# Reading a minibinder interface on a ParB/sulfiredoxin domain

The surface covered by the binder combined exposed backbone, which can pair with another chain, with a patch of methionine, leucine, valine and tryptophan side chains bordered by loops. It belonged to a ParB/sulfiredoxin domain-containing protein from Streptosporangiaceae, and the sequence shown may be one domain of that protein.

Target: MNRGGGWVNADATAALGGQDHARAAEVEWFQMLAWRWNVSQAKQITAGRTPNGVITTAEWRGMLRMVVIDEIHAESVDLSEPLIAVPVPSGGPLIIDGWHRLHKALSSETETLRAHLLSVDEELTCRMFGGEKGHGWR

Starting binder, 70 residues: DSSILEKIFDLIVKIMRERGGDHEKVKEIAEKAANEFLKKYGYDDYEIYVYYKPQKNNIYTLVLELRKKQ

Structure prediction before any mutation:
């Protein structure tokens, strides 16, 4: 499932202020298994920060299979833009933003990517559901 | 309840870090592992479905639904 889905960038149409569109602003979220995070909020939290972590790209090759990405879009992403990752119970970080960058980095043999690693409190703030915040689906 | 879902999360993540595979095998492996875990721990009234769910930015991620059997 990669070339048939086409390119869609709903976040490019997010409310940027000053427009009176009928379209409501959409929250960007990321869900893995039974957990969902508010990526828009994570981006707000990390705005203006210096990245505090490094992701070794090869370690994520297996996890990349849990995500299907748009390979055409991945060719156009900026690897200098830090990823965002959250702490999870399984130990170590989980990427919640930047999977296209990870894919591009692996394809181009880029060994590391910079990341914003959220604290435990920041992860809980961004968590929409999962764990103690319920099952997170209907 | 949240404890069982956390344990299943850990199980699936560990398997995927070790194995990988194509997307169809990943879904199959995760769903099988999750349901075997439920059965082992006595949650016979429940089943788990695992599937890829579309998100913004042309990305699909693996999600998990816990459903009570009909």
């Amino acid at each position: 499932m990669n070339r048939g889905g086409g390119w869609v960038n709903a976040d490019a149409t997010a409310a940027l202020g000053g427009q009176d569109h009928a379209r409501a602003a959409e929250v960007e979220w990321f869900q893995m298994l039974a957990w969902r995070w508010n990526v828009s909020q994570a981006k707000q939290i990390t705005a203006g920060r210096t990245p505090n972590g490094v992701i070794t790209t090869a370690e994520w090759r297996g996890m990349l299979r849990m995500v299907v990405i748009d390979e055409i879009h991945a060719e156009s992403v900026d690897l200098s833009e830090p990823l965002i990752a959250v702490p999870v119970p399984s130990g170590g970080p989980l990427i919640i933003d930047g999977w296209h960058r990870l894919h591009k980095a692996l394809s181009s043999e880029t060994e590391t990517l910079r990341a914003h690693l959220l604290s435990v409190d920041e992860e809980l703030t961004c968590r929409m559901f999962g764990g103690e915040k319920g099952h997170g689906w209907r | 309840d949240s404890s069982i879902l956390e344990k299943i999360f850990d199980l699936i993540v560990k398997i995927m870090r070790e194995r990988g595979g194509d997307h169809e095998k990943v879904k199959e492996i995760a769903e099988k592992a999750a349901n075997e875990f439920l059965k082992k721990y006595g949650y016979d009234d429940y089943e788990i479905y695992v599937y890829y769910k579309p998100q913004k930015n042309n990305i699909y991620t693996l999600v998990l639904e816990l459903r009570k059997k009909q």

The binder began with its first helix against the target's Leu33, Trp35 and Met63, and its second strand paired with target backbone at Leu33, Met66, Val68 and Asp70. At each step, a script made swaps in the incumbent, the best design so far. Every structure and outcome here was computed, so all claims about binding are predictions and none is a measurement.

## 1. Ser2 and Lys53

Swapping Ser2 to Tyr and Lys53 to Tyr gave a design that scored far below the incumbent. Ser2 had rested against the target's Gly131, and Lys53 had sat near the like-charged target Arg36. Removing that charge might have seemed helpful, but the variant could not be placed reliably, and neither tyrosine could be singled out.

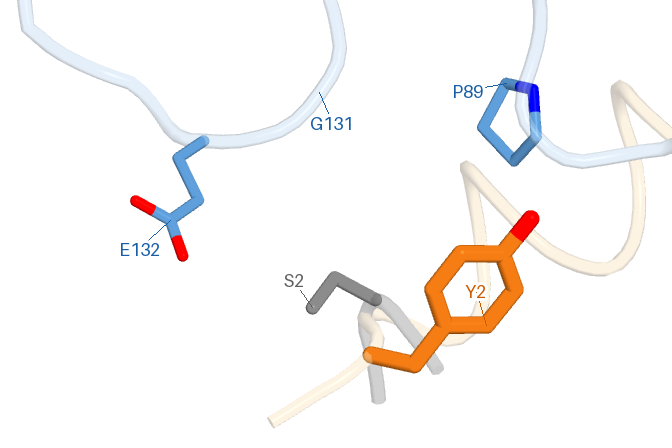
Ser2 to Tyr near target Pro89, Gly131 and Glu132, with the old side chain gray, the new one orange and target residues blue. Here and below, any dashes link polar atoms that lie close in one sampled model; the description keeps to bonds found in a majority of the models.

## 2. Thr61

Thr61 to Asn scored below the incumbent. On the second strand, threonine had touched the target's Phe30 and Val67 and hydrogen-bonded to its Gln31 backbone. Asparagine kept the bond but lost Val67, and the binder shifted, breaking the bond from its Asn57 to target Glu28. Threonine's methyl group and preference for strands probably suited this partly nonpolar site better.

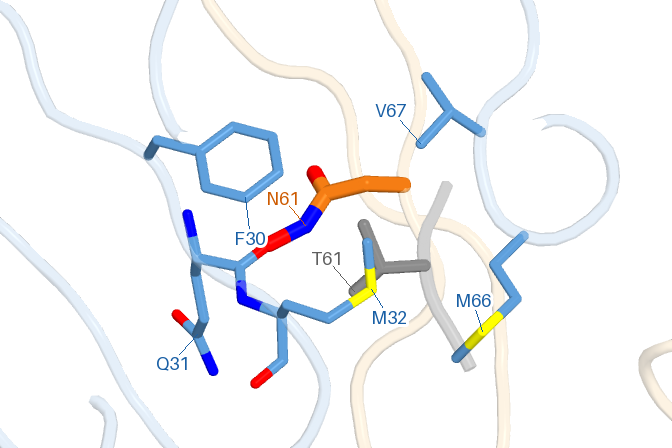
Thr61 to Asn among target Phe30, Gln31 and Val67.

## 3. Lys53 and Leu66

With Lys53 to Phe and Leu66 to Ile, the design scored far below the incumbent. No dependable arrangement emerged to show what became of Leu66's contact with target Trp137. An aromatic ring at binder position 53 had now featured in two large drops, suggesting a poor fit, although each involved a second swap.

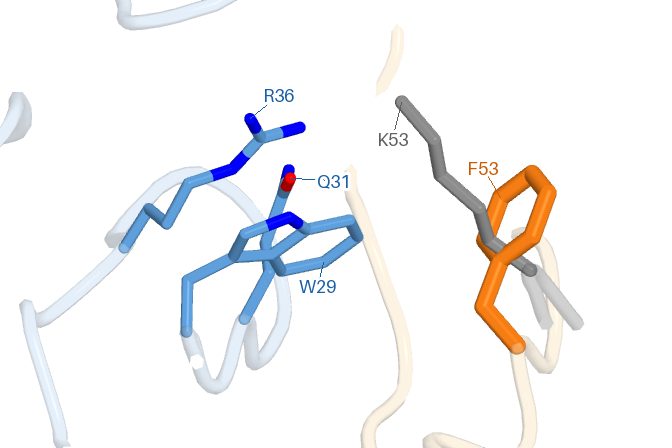
Lys53 to Phe, overlaid on the earlier pose, beside target Trp29, Gln31 and Arg36.

## 4. Leu5 and Lys56

Leu5 to Phe, together with Lys56 to Tyr, scored below the incumbent. Leucine had reached both Trp35 and Trp137 of the target, whereas phenylalanine reached only Trp35. Tyr56 picked up target Glu28, but the binder moved and its Glu65 and Leu66 also left Trp137. Losing that tryptophan plausibly outweighed the new contact.

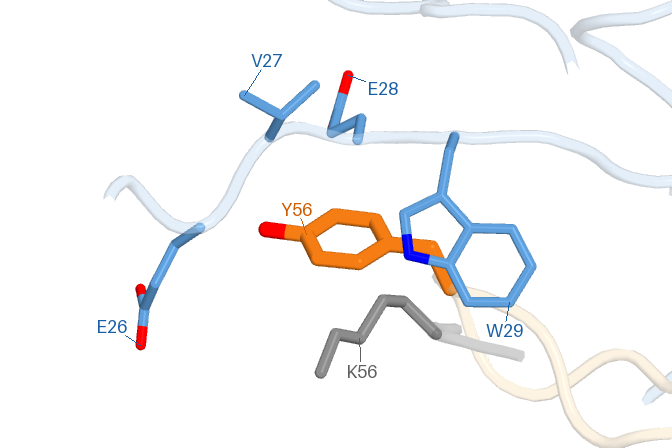
Lys56 to Tyr near target Glu26, Glu28 and Trp29, with the old binder overlaid on the new pose.

## 5. Gln55 and Leu64

The variant carrying Gln55 to Tyr and Leu64 to Val scored far below the incumbent. Gln55 had lain against the target's Trp29 and Phe30 and bonded to its Gln31 backbone, while binder Leu64 had paired with target Leu33. A bulkier ring or a shorter strand side chain could have disturbed these contacts, but the modelled complex was too uncertain to tell.

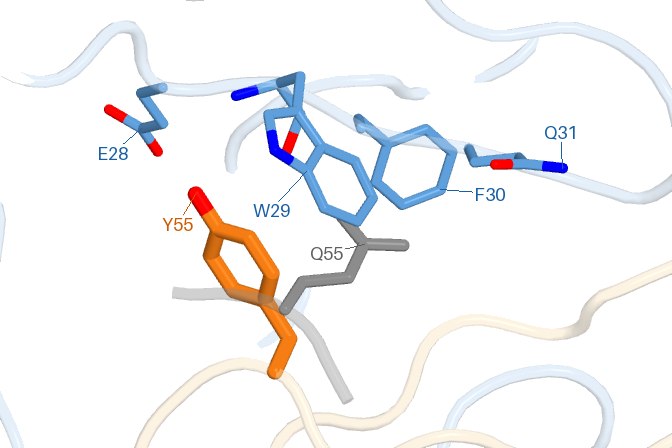
Gln55 to Tyr, overlaid on the earlier pose, near target Trp29, Phe30 and Gln31.

## 6. Ile12 and Asn58

Ile12 to Lys plus Asn58 to Asp scored far below the incumbent. Ile12 had covered target Leu33, and Asn58 had hydrogen-bonded to target Asp70. No credible placement was found. Either swap offered a possible reason: one brought a charge to a nonpolar contact, and the other set two acids side by side.

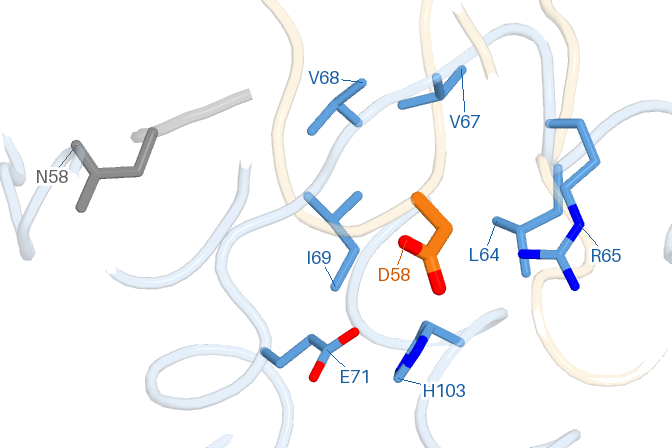
Asn58 to Asp, overlaid on the earlier pose, near target Val67, Val68 and Ile69.

## 7. Gly21

Gly21 to Gln scored about level with the incumbent. This loop position hydrogen-bonded to target Arg65 through its backbone, which glutamine did equally well. The added side chain found no partner, and glycine stayed.

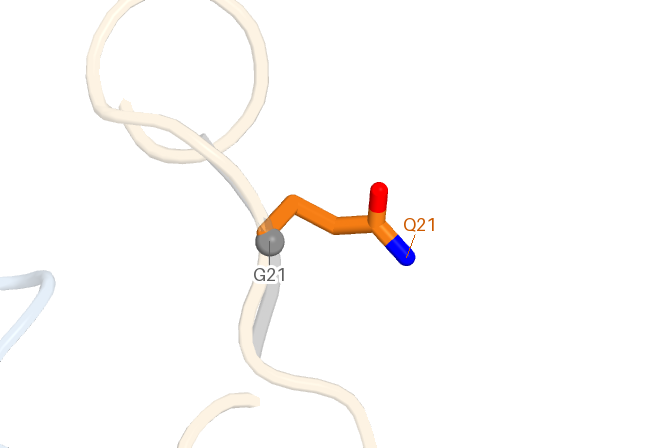
Gly21 to Gln, with no target residue close enough to be drawn.

## 8. Phe9

Phe9 to Asn scored above the incumbent and was carried forward. The ring had leaned on the target's Leu33, Trp35 and Val88. Asparagine gave up Val88, kept the other two, and hydrogen-bonded to the backbone of target Ala34. Nearby, binder Ser2 gained a bond to the target's Gly131 backbone, and binder Asp10 reached target Pro89. A small amide apparently served better by satisfying a backbone group amid the nonpolar side chains.

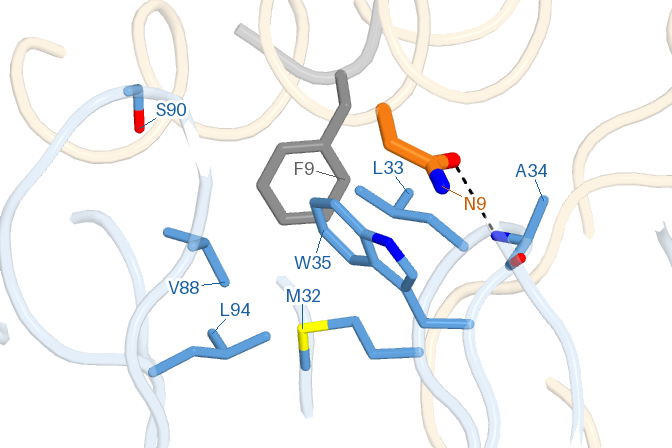
Phe9 to Asn beside target Leu33, Ala34, Trp35 and Val88.

## 9. Glu6 and Leu64

Combining Glu6 to Arg with Leu64 to Pro produced a design that scored far below the incumbent. Arginine lost glutamate's hydrogen bond to target Trp35 and its contact with target Pro89. Proline, which has no backbone NH, still touched target Leu33 but no longer paired with its backbone. The binder's bonds to target Gly131 and Ser90 also disappeared. Both swaps removed something, so either could have mattered.

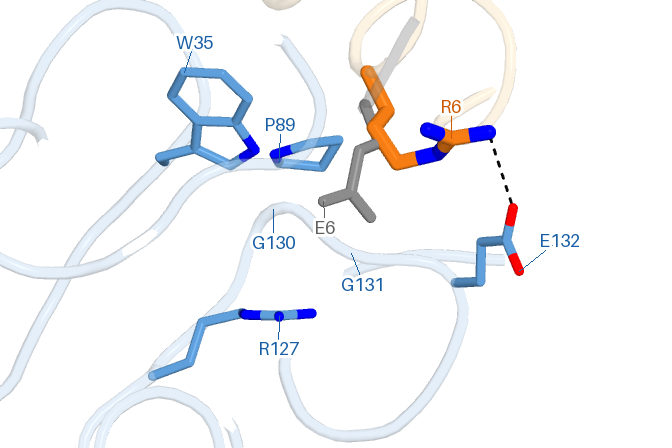
Glu6 to Arg near target Trp35, Pro89 and Gly131.

## 10. Asn58

Asn58 to His scored much the same as the incumbent and was not kept. In the incumbent's model, Asn58 only grazed the target. Histidine hydrogen-bonded to the target's Asp70 and His100 and touched its His73, yet these extra contacts brought no clear predicted benefit.

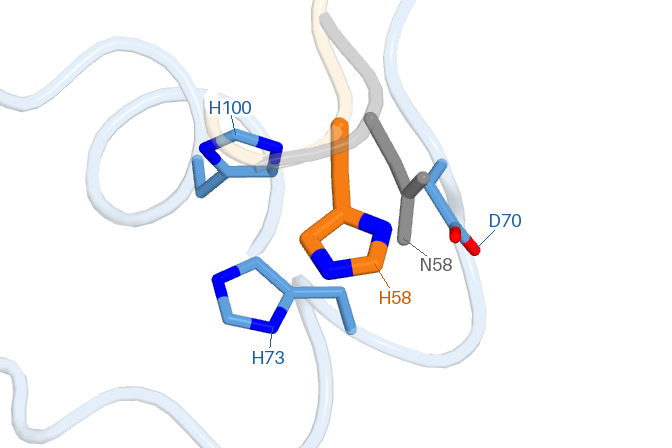
Asn58 to His among target Asp70, His73 and His100.

## 11. Asn9

On its own, Asn9 to Lys scored far below the incumbent. Asparagine had fitted against the target's Leu33, Ala34 and Trp35, whereas the lysine variant had no trustworthy docked position. Since phenylalanine had been tolerated here, the likely problem was burying a long, charged side chain. Polarity alone was evidently not enough.

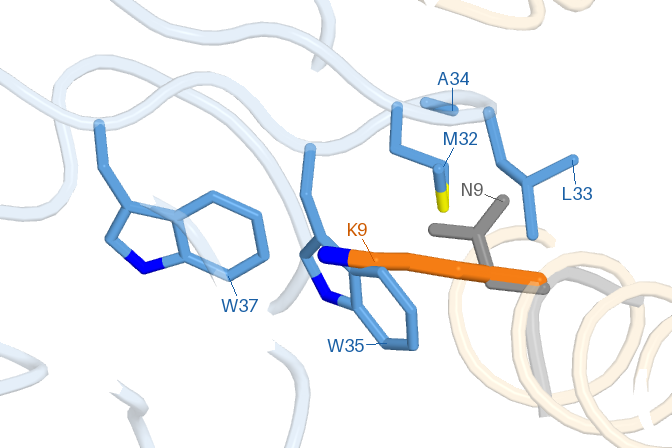
Asn9 to Lys, overlaid on the earlier pose, beside target Leu33, Ala34 and Trp35.

## 12. Gln55 and Tyr60

Gln55 to His with Tyr60 to Lys scored above the incumbent, and both swaps were retained. Histidine preserved the bond to the target's Gln31 backbone and extended its packing from target Trp29 to Phe30 and Gln31. Lys60 kept tyrosine's backbone pairing and contact with target Val68. The compact ring's broader fit was a plausible explanation, but neither swap was tested alone.

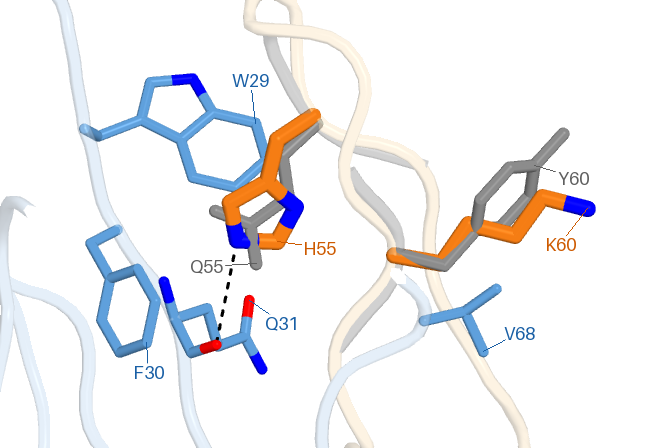
Gln55 to His and Tyr60 to Lys, with target Trp29, Phe30, Gln31 and Val68.

## 13. Arg19 and Lys53

Arg19 to Phe and Lys53 to Leu together scored above the incumbent and replaced it. Binder position 19 only brushed target Gly62, before and after. Leu53 kept the contact with target Trp29, added Gln31, and removed the positive charge near target Arg36. Leucine may have relieved repulsion without the bulk of the rings tried earlier, though Phe19 could also have contributed.

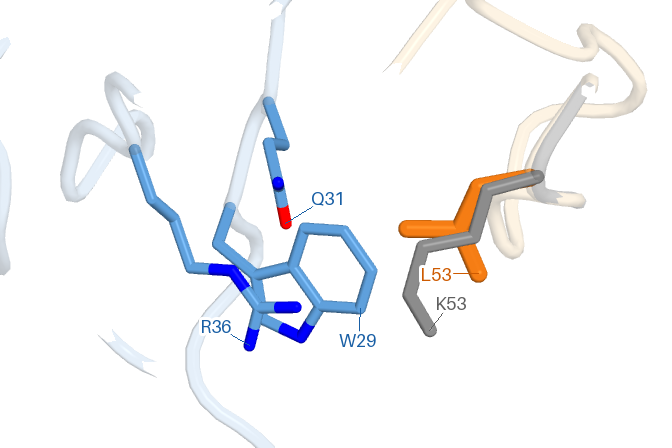
Lys53 to Leu beside target Trp29, Gln31 and Arg36.

## 14. Asp10 and Asn58

The pair Asp10 to Val and Asn58 to His scored about even with the incumbent, which stayed. Valine remained against the target's Pro89 and Ser90 but could not bond to the Ser90 backbone. Binder Arg17 gained a bond to that serine, perhaps compensating. His58 again reached target His73 and His100 without an evident payoff.

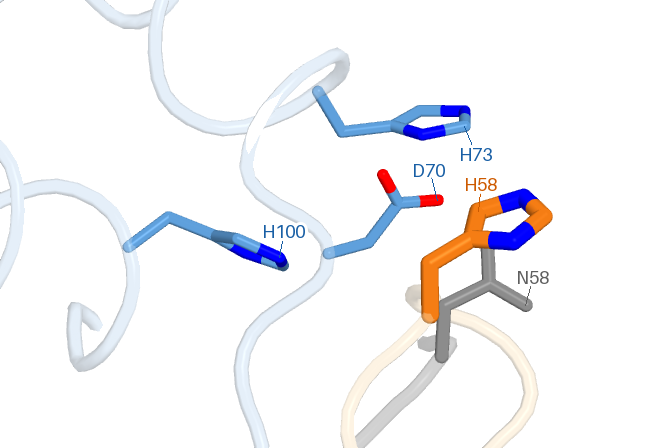
Asn58 to His near target Asp70, His73 and His100.

## 15. His23

His23 to Asn scored on a par with the incumbent and was set aside. At this position in the second helix, histidine had bonded to the target's Arg65 backbone and touched its Val68. Asparagine lost Val68 but still hydrogen-bonded to Arg65, while binder Phe19 gained contact with that arginine. The exchanges seemed to balance.

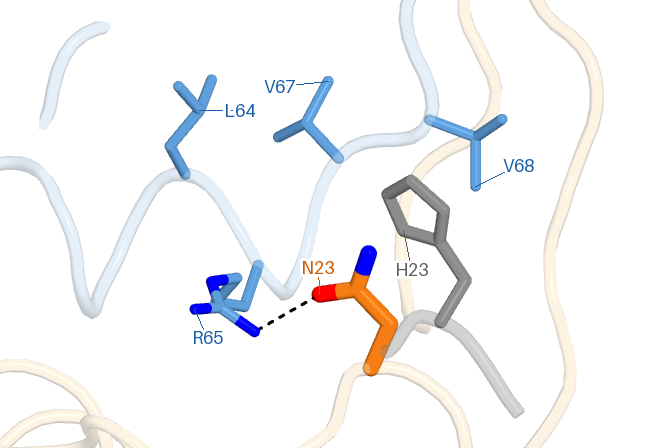
His23 to Asn beside target Arg65 and Val68.

## 16. His23 and Asn57

When His23 to Asn was joined by Asn57 to Ser, the design again scored about level with the incumbent. Asn23 behaved as before. Binder loop position 57 scarcely reached the target's Glu28 and His100 with either side chain, so shortening it probably cost little. Neither swap was kept.

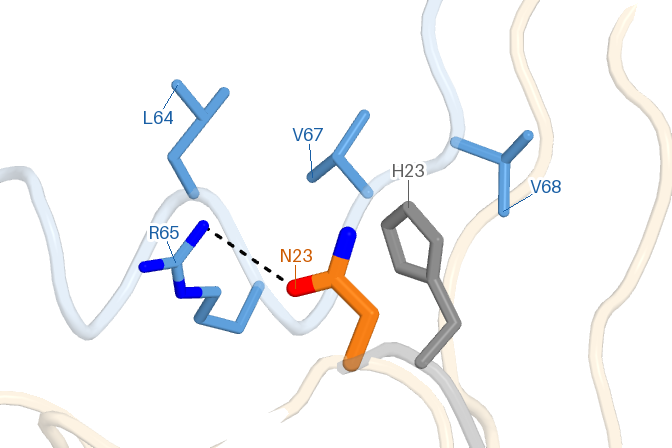
His23 to Asn near target Leu64, Arg65, Val67 and Val68.

## 17. Met16

Met16 to Leu scored below the incumbent. Both side chains touched target Met66, but the backbone hydrogen bond to target Met63 was lost with leucine. Methionine's flexible, unbranched chain may have let the helix sit closer than a branched one allowed.

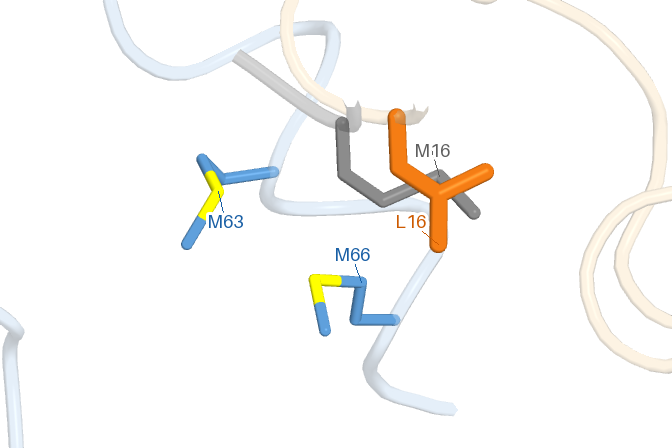
Met16 to Leu against target Met63 and Met66.

## 18. Leu66

Changing binder Leu66 to Lys left the design scoring about the same as the incumbent, so leucine remained. Lysine lost the backbone hydrogen bond to target Trp137 but still lay against that residue. Its long hydrocarbon stem could plausibly stand in for leucine at this end of the strand.

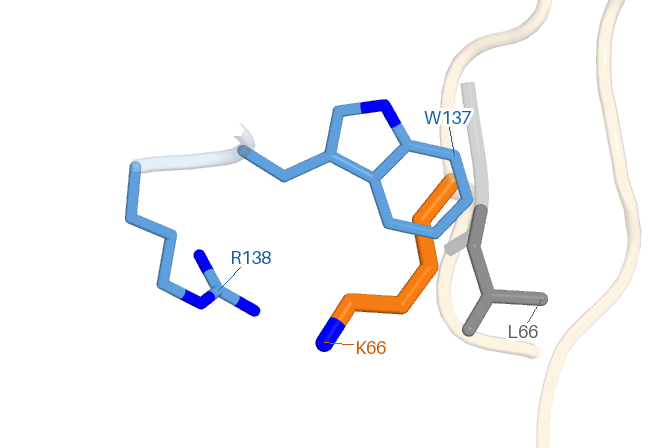
Leu66 to Lys beside target Trp137 and Arg138.

## 19. Ser2

Ser2 to Lys scored roughly level with the incumbent and was not adopted. Serine's bond to the target's Gly131 backbone vanished, and lysine merely skimmed target Pro89. That bond at the helix tip therefore appeared dispensable.

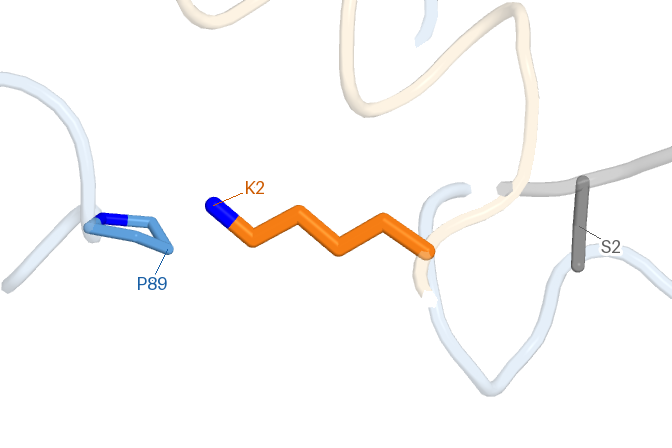
Ser2 to Lys near target Pro89, with the old binder overlaid on the new pose.

## The best design and what the target wanted

The design from step 13 was the best overall and scored far above the start, with a confidently predicted interface. It carried Phe9 to Asn, Arg19 to Phe, Lys53 to Leu, Gln55 to His and Tyr60 to Lys.

Final binder: DSSILEKINDLIVKIMREFGGDHEKVKEIAEKAANEFLKKYGYDDYEIYVYYLPHKNNIKTLVLELRKKQ

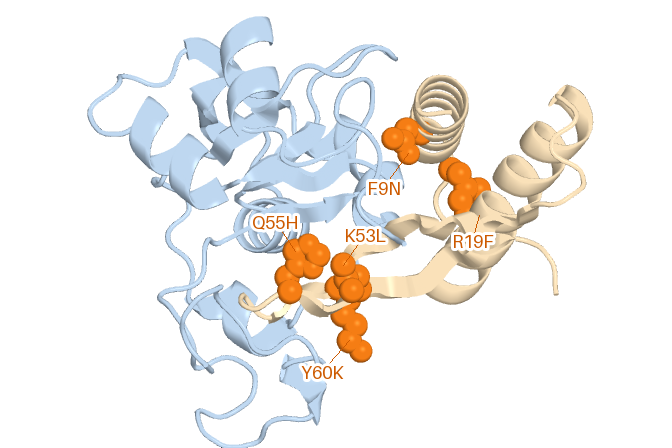
The final complex, with the target pale blue, the binder pale orange and side chains that differ from the start as orange spheres.

The predictions favored a binder strand running along the target's exposed backbone, with positions 58, 60, 62 and 64 pairing with target Asp70, Val68, Met66 and Leu33. Within that strand, Thr61 suited the target's Phe30 and Val67 better than asparagine did. On the neighboring strand, they favored nonpolar Leu53 and compact His55 against target Trp29, although each arrived with another swap.

On the first helix, the models preferred a small, neutral hydrogen-bonding residue at position 9, reaching the backbone of target Ala34, and flexible methionine at 16, beside target Met63 and Met66. Binder Ile12 covered target Leu33, and Glu6 bonded to target Trp35. Binder positions 2, 10, 21, 23, 57 and 66 tolerated at least one alternative, as did 58 with histidine.

The clearest swaps to avoid were lysine at binder position 9, leucine at 16 and asparagine at 61. Paired swaps also cast suspicion on aromatic rings at 5 and 53, tyrosine at 55 or 56, arginine at 6, lysine at 12, an acid at 58, and valine or proline at 64. Overall, the predictions favored intact backbone pairing, flanked by modestly sized side chains that kept charge away from the target's nonpolar patch.